# Reshaping a minibinder against a bacterial peptidyl-prolyl isomerase

The target is a bacterial peptidyl-prolyl cis-trans isomerase, an enzyme that speeds the flipping of peptide bonds preceding proline. The site spans strands, short helices and loops, with a mix of aromatic, aliphatic and charged residues.

Target sequence: MPIVTTPSGLQIEDIIAGSGPVACSGQHVIVHYTGWLADGTKFDSSVDRNEPFRFPLDGKHVIAGWEEGVPGMCVGGIRRLIIPADLAYGARGAGSLIPPHAKITFEIELLDIA

Starting minibinder, 80 residues: SPVEQLMRITRRIIRESKDADDRRTARLILSKAENGQAVILNAGKFSVVVRIYNPEGEPVVYGVRFFEGRWSIWLLYVPQ

Predicted structure:
Amino acid sequence: MPIVTTPSGLQIEDIIAGSGPVACSGQHVIVHYTGWLADGTKFDSSVDRNEPFRFPLDGKHVIAGWEEGVPGMCVGGIRRLIIPADLAYGARGAGSLIPPHAKITFEIELLDIA
Amino acid sequence: SPVEQLMRITRRIIRESKDADDRRTARLILSKAENGQAVILNAGKFSVVVRIYNPEGEPVVYGVRFFEGRWSIWLLYVPQ
Repeated sequence: MPIVTTPSGLQIEDIIAGSGPVACSGQHVIVHYTGWLADGTKFDSSVDRNEPFRFPLDGKHVIAGWEEGVPGMCVGGIRRLIIPADLAYGARGAGSLIPPHAKITFEIELLDIA
Repeated sequence: SPVEQLMRITRRIIRESKDADDRRTARLILSKAENGQAVILNAGKFSVVVRIYNPEGEPVVYGVRFFEGRWSIWLLYVPQ
């Protein structure tokens, strides 16, 4: 499916359209995710831990790119988010691995809506 | 308890991690947890998600998680 760029600069690519319920703001969702830097370095993965991640949409739990990019996914879907730094970790970066001003990519699978 | 789990893991990171940023952040999280100022948002076998508040009163959310064979700290949410 084609990549869509939103007004915020978030790029969204649906790899698999899910057929289940649609995730909406204010709901708790359960996902698997993997994150990469622009150079392809993996910096985190719930899949590698075999431990899904549960969080509330619009709950100030996750970066803005996720808060914009996860709503509208259907359960069973896989979405790739290409996130400009302003919607991720900005000029600060994150730890030793995410540099300042980093564009990062996540692949997110929506497992369930709780 | 998830707070006790968080304190054990952060103490381990402080003692053993070769990543100075992770050691520094673990000290901050541990101090907040010891003072009852860490809000556990989620806890699992391989991760604890915790919210603390910066001096401005704004939330910061960390994931303390097992990654690449060791415990480390990931920043999940920062204020705008």

Every structure and binding effect described here is computed, and nothing has been measured. Each candidate is made from the best design so far and compared with it. All mutations are in the binder.

## Tyrosine in place of Asn42

What does tyrosine do at position 42, on the binder's first strand?

Prediction: The candidate ranks lower than the start. Asn42 hydrogen-bonds to the backbone of target Arg54, and a bulky ring probably cannot reproduce that bond. The variant has no reliable bound structure to confirm this.

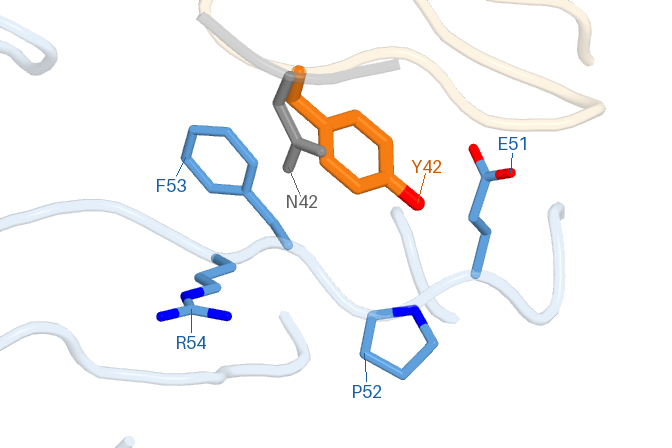
Tyrosine (orange) in place of Asn42 (gray), laid onto the earlier design's pose beside target Glu51, Pro52, Phe53 and Arg54 (blue). Here and below, any dashes link polar atoms that lie close in one sampled model; the text counts only contacts that most of the models share.

## Valine in place of Asn42, glutamate in place of Arg65

How does valine at 42 fare alongside glutamate at 65, on the third strand?

Prediction: The pair scores below the start. Arg65 forms a salt bridge with target Asp44, bonds to the Phe43 backbone and lies against Arg49. Glutamate may repel Asp44, while valine has no amide to offer Arg54. The new binding geometry is uncertain, and neither mutation can be blamed alone.

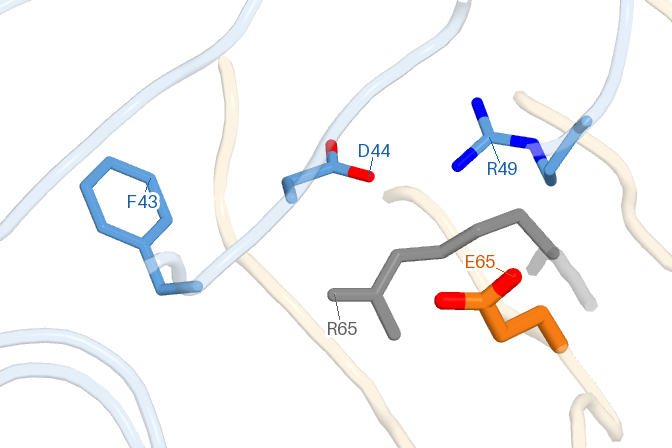
Glutamate in place of Arg65, with target Phe43, Asp44 and Arg49.

## Valine in place of both Phe67 and Trp74

What happens when these aromatics on the third and fourth strands become valines?

Prediction: The modelled interface deteriorates. Phe67 rests on target Phe43 and Asp44, while Trp74 meets target Phe43 and Ile98 and hydrogen-bonds to Tyr89. The valines may be too short to cover this patch, though the candidate cannot be placed with confidence.

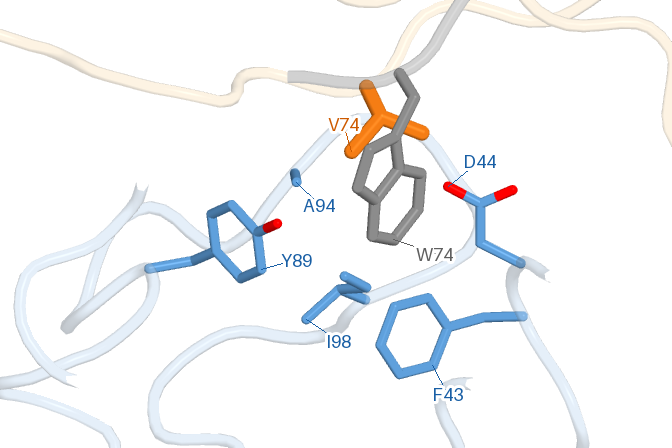
Valine in place of Trp74, with target Phe43, Asp44, Tyr89, Ala94 and Ile98.

## Lysine in place of Ser47

Does the second strand suit a lysine at 47?

Prediction: This mutation is predicted to weaken binding. Ser47 hydrogen-bonds to target Glu51 through both backbone and side chain. Lysine offers an opposite charge to Glu51, but no dependable complex emerges, suggesting that the small hydroxyl's fit matters more.

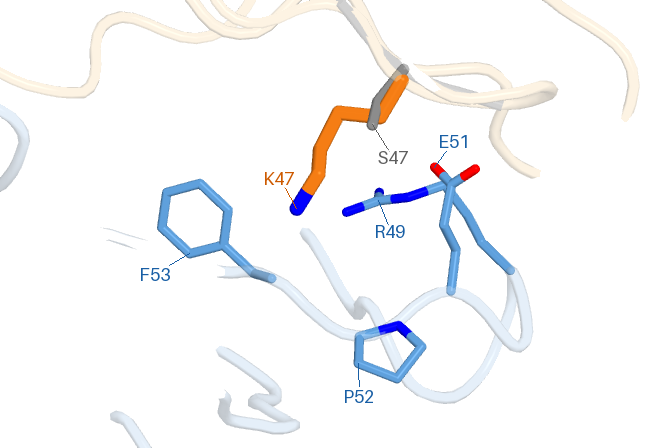
Lysine in place of Ser47, laid onto the earlier design's pose near target Arg49, Glu51, Pro52 and Phe53.

## Tyrosine in place of Phe66

What comes of adding a hydroxyl to this third-strand ring?

Prediction: The ranking is about level, and the start is retained. Phe66 only grazes target Arg49, so there may be little to gain or lose. Where the tyrosine sits is unresolved.

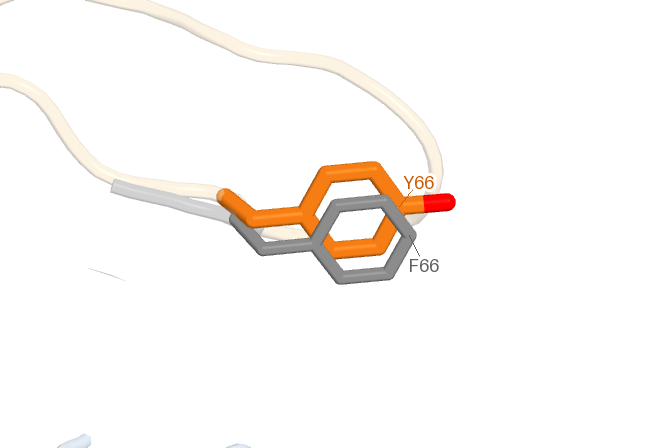
Tyrosine in place of Phe66, with no target residue close enough to draw.

## Arginine in place of both Asn42 and Lys45

How do arginines fare at 42 and in the following loop?

Prediction: Together they rank lower. Lys45 bonds to target Glu51 through its backbone, which arginine could also do, whereas replacing Asn42 removes the amide that meets target Arg54. Without a trustworthy pose or separate variants, the cause stays open.

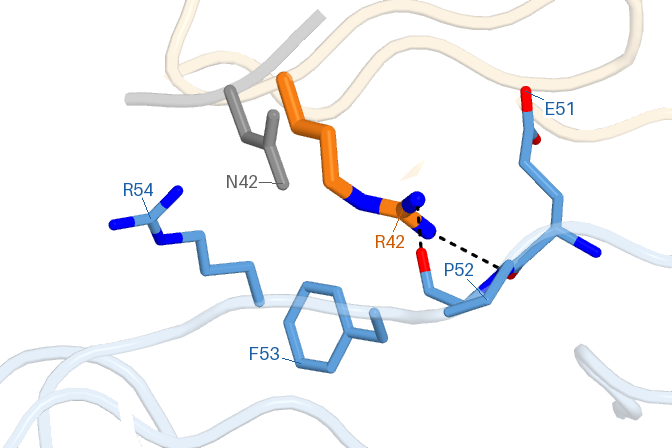
Arginine in place of Asn42, with target Glu51, Pro52, Phe53 and Arg54.

## Glutamine in place of Tyr77

Can glutamine stand in for this fourth-strand tyrosine?

Prediction: It scores below the start. Tyr77 lies against Lys60 and His61 in a target loop. A flexible amide plausibly offers less packing surface than the ring, although its own contacts cannot be assigned.

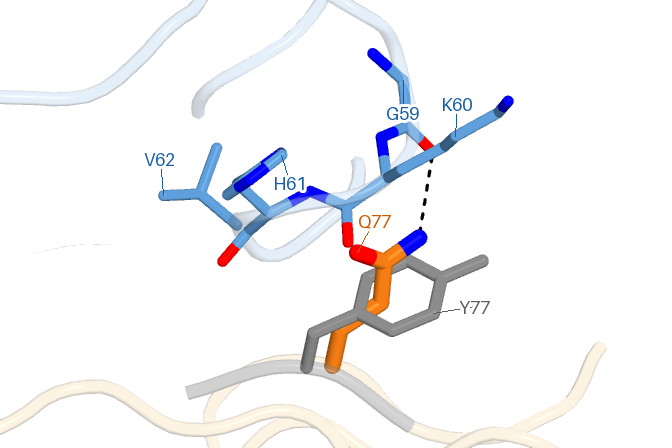
Glutamine in place of Tyr77, with target Gly59, Lys60, His61 and Val62.

## Methionine in place of Leu41

What does methionine do at 41, on the first strand?

Prediction: Binding is expected to weaken. Leu41 leans on target His61. Methionine is also hydrophobic but more flexible, and may hold that contact less well. Its placement is too uncertain to tell.

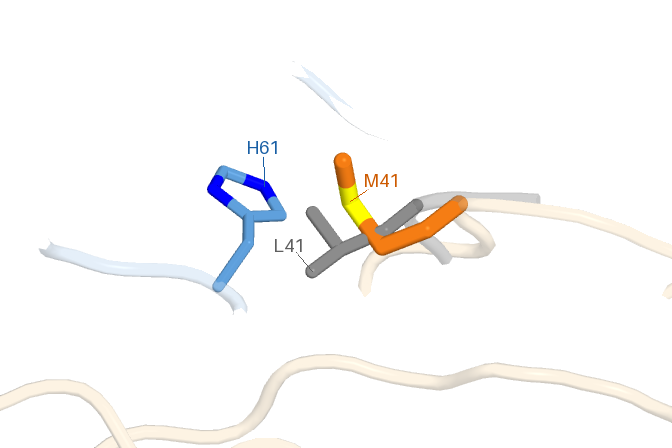
Methionine in place of Leu41, with target His61.

## Phenylalanine in place of Leu41

And what does phenylalanine do at the same position?

Prediction: It scores about the same as the start and is not kept. The ring preserves leucine's contact with target His61, which may explain the tie. Nearby, binder Tyr77 takes over from Arg51 in bonding to the backbone of target Gly59.

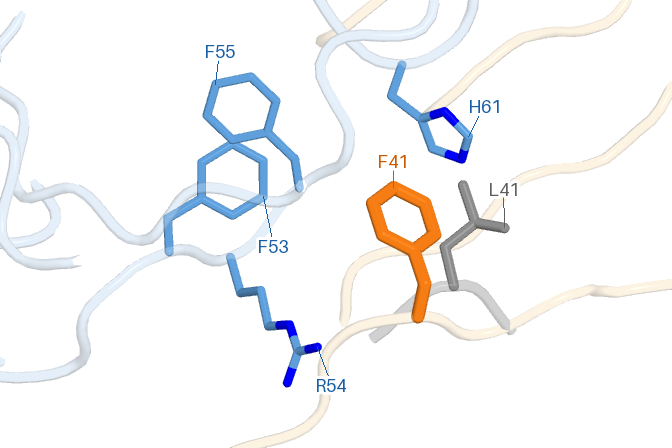
Phenylalanine in place of Leu41, with target Phe53, Arg54, Phe55 and His61.

## Lysine in place of Phe46, arginine in place of Val78

What happens when these hydrophobic loop residues become positively charged?

Prediction: The modelled interface improves, making this the best design so far. Lys46 keeps phenylalanine's packing against target Arg49 and backbone bond to Glu51, but no longer packs against Glu51. Val78 hardly reached target Arg92, whereas Arg78 lies along it, despite their like charges, and hydrogen-bonds to the backbones of target Tyr89 and Gly93.

Binder Ser47 also gains contact with target Arg49, and Tyr77 replaces Arg51 as the partner of target Gly59. Arginine's reach is a plausible explanation, but the mutations arrive together, and both carry forward.

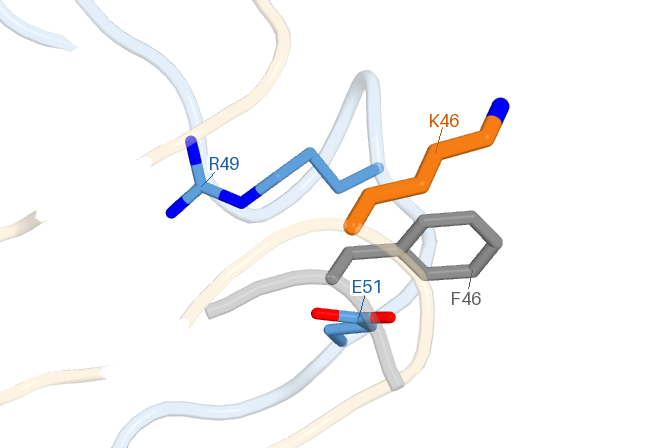
Lysine in place of Phe46, with target Arg49 and Glu51.

## Phenylalanine in place of Leu76, threonine in place of Tyr77

How does the fourth strand respond to a larger residue at 76 and a smaller one at 77?

Prediction: The ranking holds roughly steady, so neither is kept. Phe76 retains the backbone bond to target Ile63 and adds packing against Tyr33 and Phe53. Thr77 touches only target His61, where tyrosine spanned Gly59 through Val62, and binder Arg78 loses its bond to target Tyr89. Gains and losses may cancel.

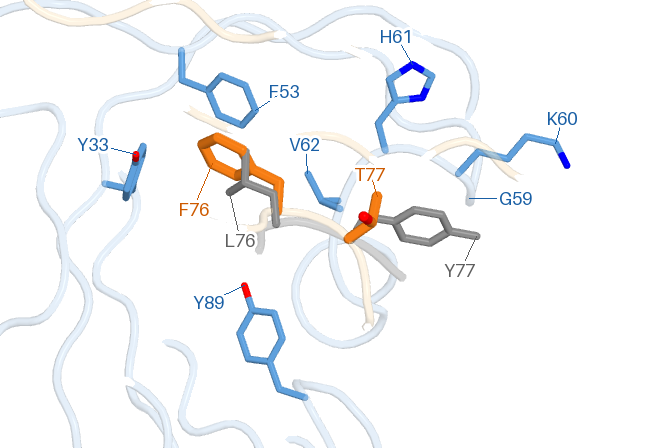
Phenylalanine in place of Leu76 and threonine in place of Tyr77, with target Tyr33, Phe53, Gly59 through Val62, and Tyr89.

## Glutamine in place of Asn42

What does lengthening the side chain at 42 by one carbon do?

Prediction: The candidate ranks far higher and becomes the best design so far. In its parent, Asn42 only brushes target Pro52, Phe53 and Arg54. Gln42 hydrogen-bonds to the backbones of Pro52 and Arg54 and rests against Phe53. The extra length apparently brings the amide within reach, outweighing binder Tyr77's lost contacts with target Gly59.

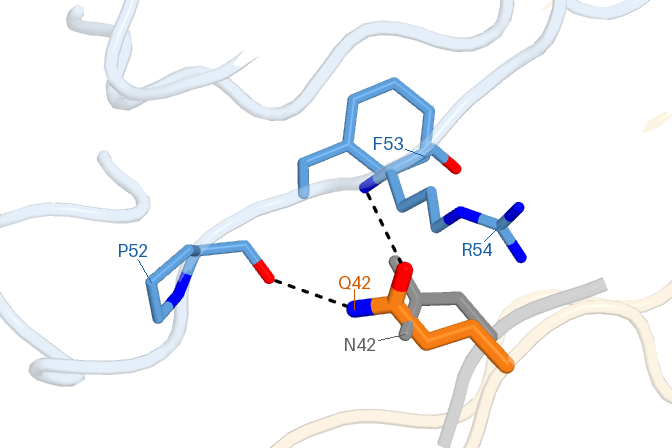
Glutamine in place of Asn42, with target Pro52, Phe53 and Arg54.

## Isoleucine in place of Gln42, arginine in place of Lys46

How does isoleucine at 42 fare with arginine in the loop at 46?

Prediction: The pair scores far below the best design so far, with no convincing bound arrangement. Isoleucine cannot make glutamine's bonds to the target backbone. That seems a larger disruption than exchanging positive residues beside target Arg49, but the effects are not separated.

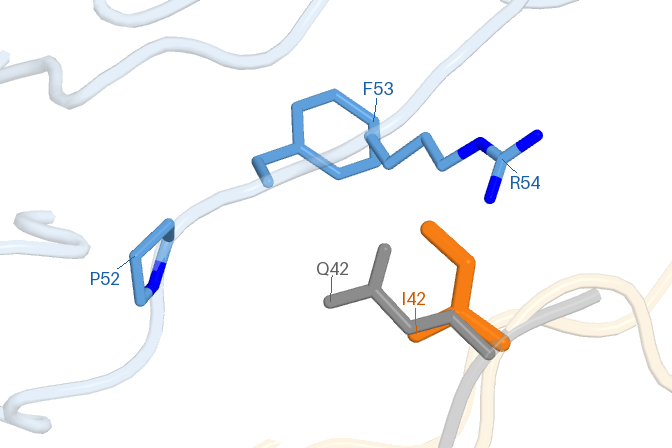
Isoleucine in place of Gln42, with target Pro52, Phe53 and Arg54.

## Alanine in place of Arg78

What happens with alanine at loop position 78?

Prediction: The modelled interface deteriorates sharply. Alanine loses the bonds to target Tyr89 and Gly93 and scarcely reaches Arg92. Binder Asp21 and Leu75 also lose contacts with target Ser96 and Ala94, respectively. This single mutation supports a real role for Arg78 in the earlier paired gain.

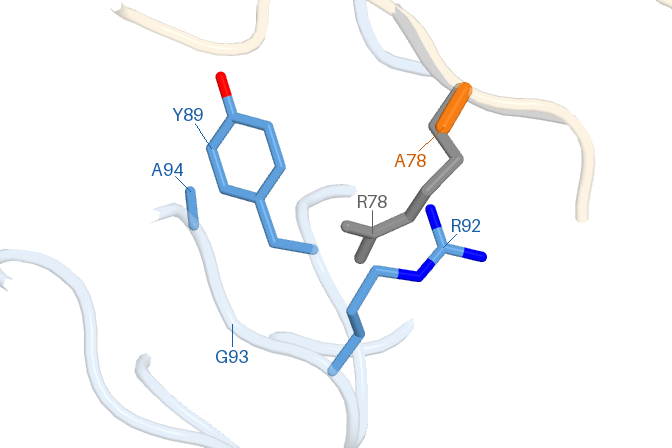
Alanine in place of Arg78, with target Tyr89, Arg92, Gly93 and Ala94.

## Tyrosine in place of Gln42

How does tyrosine at 42 compare with glutamine?

Prediction: It ranks far lower. The amide that bonds to target Pro52 and Arg54 is gone, and again tyrosine yields no reliable complex. This stretch of backbone seems to prefer a slim group that can both donate and accept hydrogen bonds.

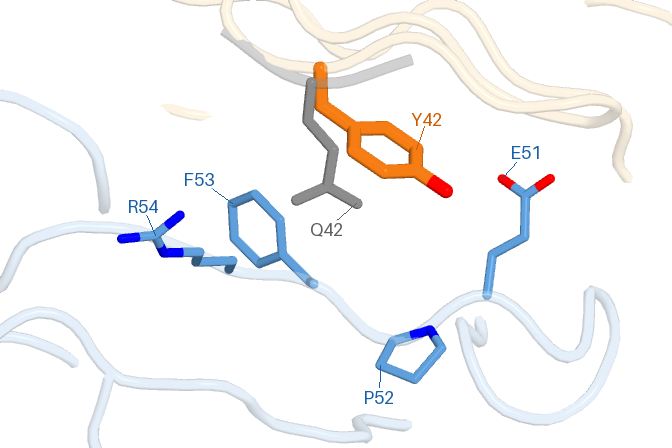
Tyrosine in place of Gln42, with target Glu51, Pro52, Phe53 and Arg54.

## Arginine in place of Phe67

Does arginine suit position 67 on the third strand?

Prediction: The mutation is predicted to weaken binding. Phe67 now covers target Lys42, Phe43 and Asp44, while arginine bonds to the Lys42 backbone and packs only against Phe43. Binder Arg65 also shifts its hydrogen bond from target Phe43 to Tyr33. The new bonds apparently fail to repay the lost packing.

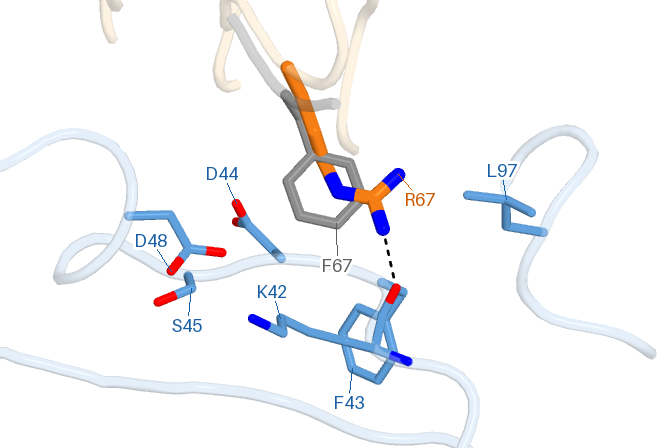
Arginine in place of Phe67, with target residues including Lys42, Phe43 and Asp44.

## Glutamine in place of both Phe67 and Pro79

What do glutamines do at 67 and in the binder's tail at 79?

Prediction: This candidate scores far below the best design so far. Gln67 trades the ring's packing for a hydrogen bond to target Arg49, and binder Arg65 again switches to target Tyr33. Position 79 has no lasting target contact either way, though removing proline could loosen the chain beside Arg78. Either mutation may contribute.

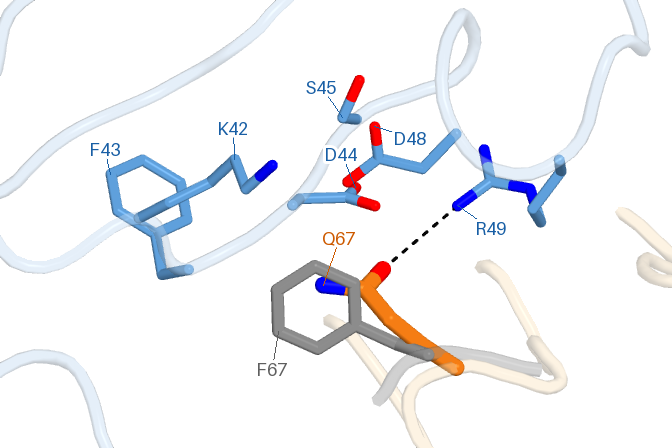
Glutamine in place of Phe67, with target residues including Lys42, Phe43, Asp44 and Arg49.

## Leucine in place of Val61

What does a slightly larger side chain do at this third-strand position?

Prediction: The ranking is essentially unchanged, and valine stays. Val61 skims target Lys60 and His61, while leucine packs against His61. Binder Leu41, Pro59 and Arg65 each lose some packing, possibly offsetting that gain.

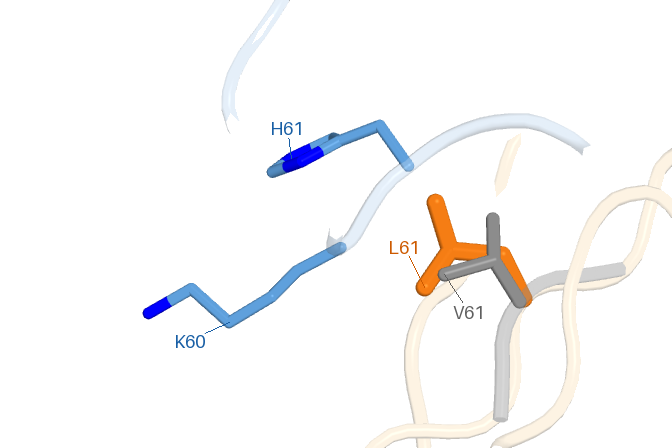
Leucine in place of binder Val61, with target Lys60 and His61.

## Leucine in place of Trp74

Can leucine stand in for the fourth strand's tryptophan?

Prediction: The candidate ranks far higher, and the mutation is kept. In the parent, Trp74 contacts target Tyr33, Phe43, Asp44 and Phe106 and hydrogen-bonds to Tyr89. Leu74 settles against Phe43, Asp44 and Ile98. Binder Arg51 gains a bond to target His61, while binder Leu41, Gln42 and Arg65 lose some packing. Leucine may fit with less strain, but the contacts alone do not explain so large a gain.

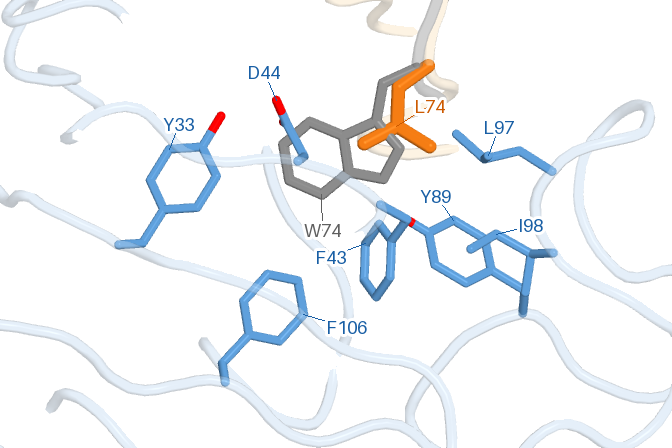
Leucine in place of Trp74, with target Tyr33, Phe43, Asp44, Tyr89, Leu97, Ile98 and Phe106.

## The design with Gln42, Lys46, Leu74 and Arg78

The overall best design carries glutamine in place of Asn42, lysine in place of Phe46, leucine in place of Trp74 and arginine in place of Val78. It ranks far above the start, and its interface is predicted with confidence.

Final sequence: SPVEQLMRITRRIIRESKDADDRRTARLILSKAENGQAVILQAGKKSVVVRIYNPEGEPVVYGVRFFEGRWSILLLYRPQ

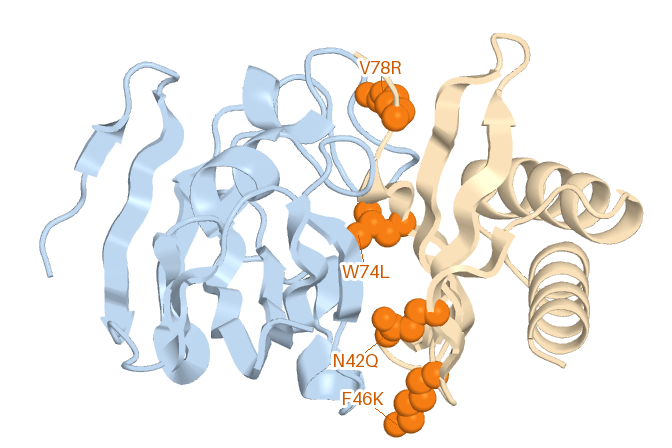
The whole final complex, with the target pale blue, the binder pale orange and side chains that differ from the start as orange spheres.

## What this target wants from a binder

The predictions favor polar side chains long enough to reach the target's exposed backbone: glutamine at 42 for target Pro52 and Arg54, and arginine at 78 for target Tyr89 and Gly93. Around target Phe43 they favor hydrophobic packing, from phenylalanine at 67 and leucine rather than tryptophan at 74.

They also support keeping serine at 47 beside target Glu51, tyrosine at 77 against the His61 loop and, less directly, arginine at 65 beside Asp44. Binder positions 45 to 47, 75 and 76 add hydrogen bonds through their backbones.

The changes to avoid, on these predictions, are tyrosine at 42, alanine at 78, arginine at 67, lysine at 47, glutamine at 77 and methionine at 41. Branched or charged residues at 42, glutamate at 65, glutamine at 67 and valines at 67 and 74 also look unfavorable, though each appears only within a pair of mutations.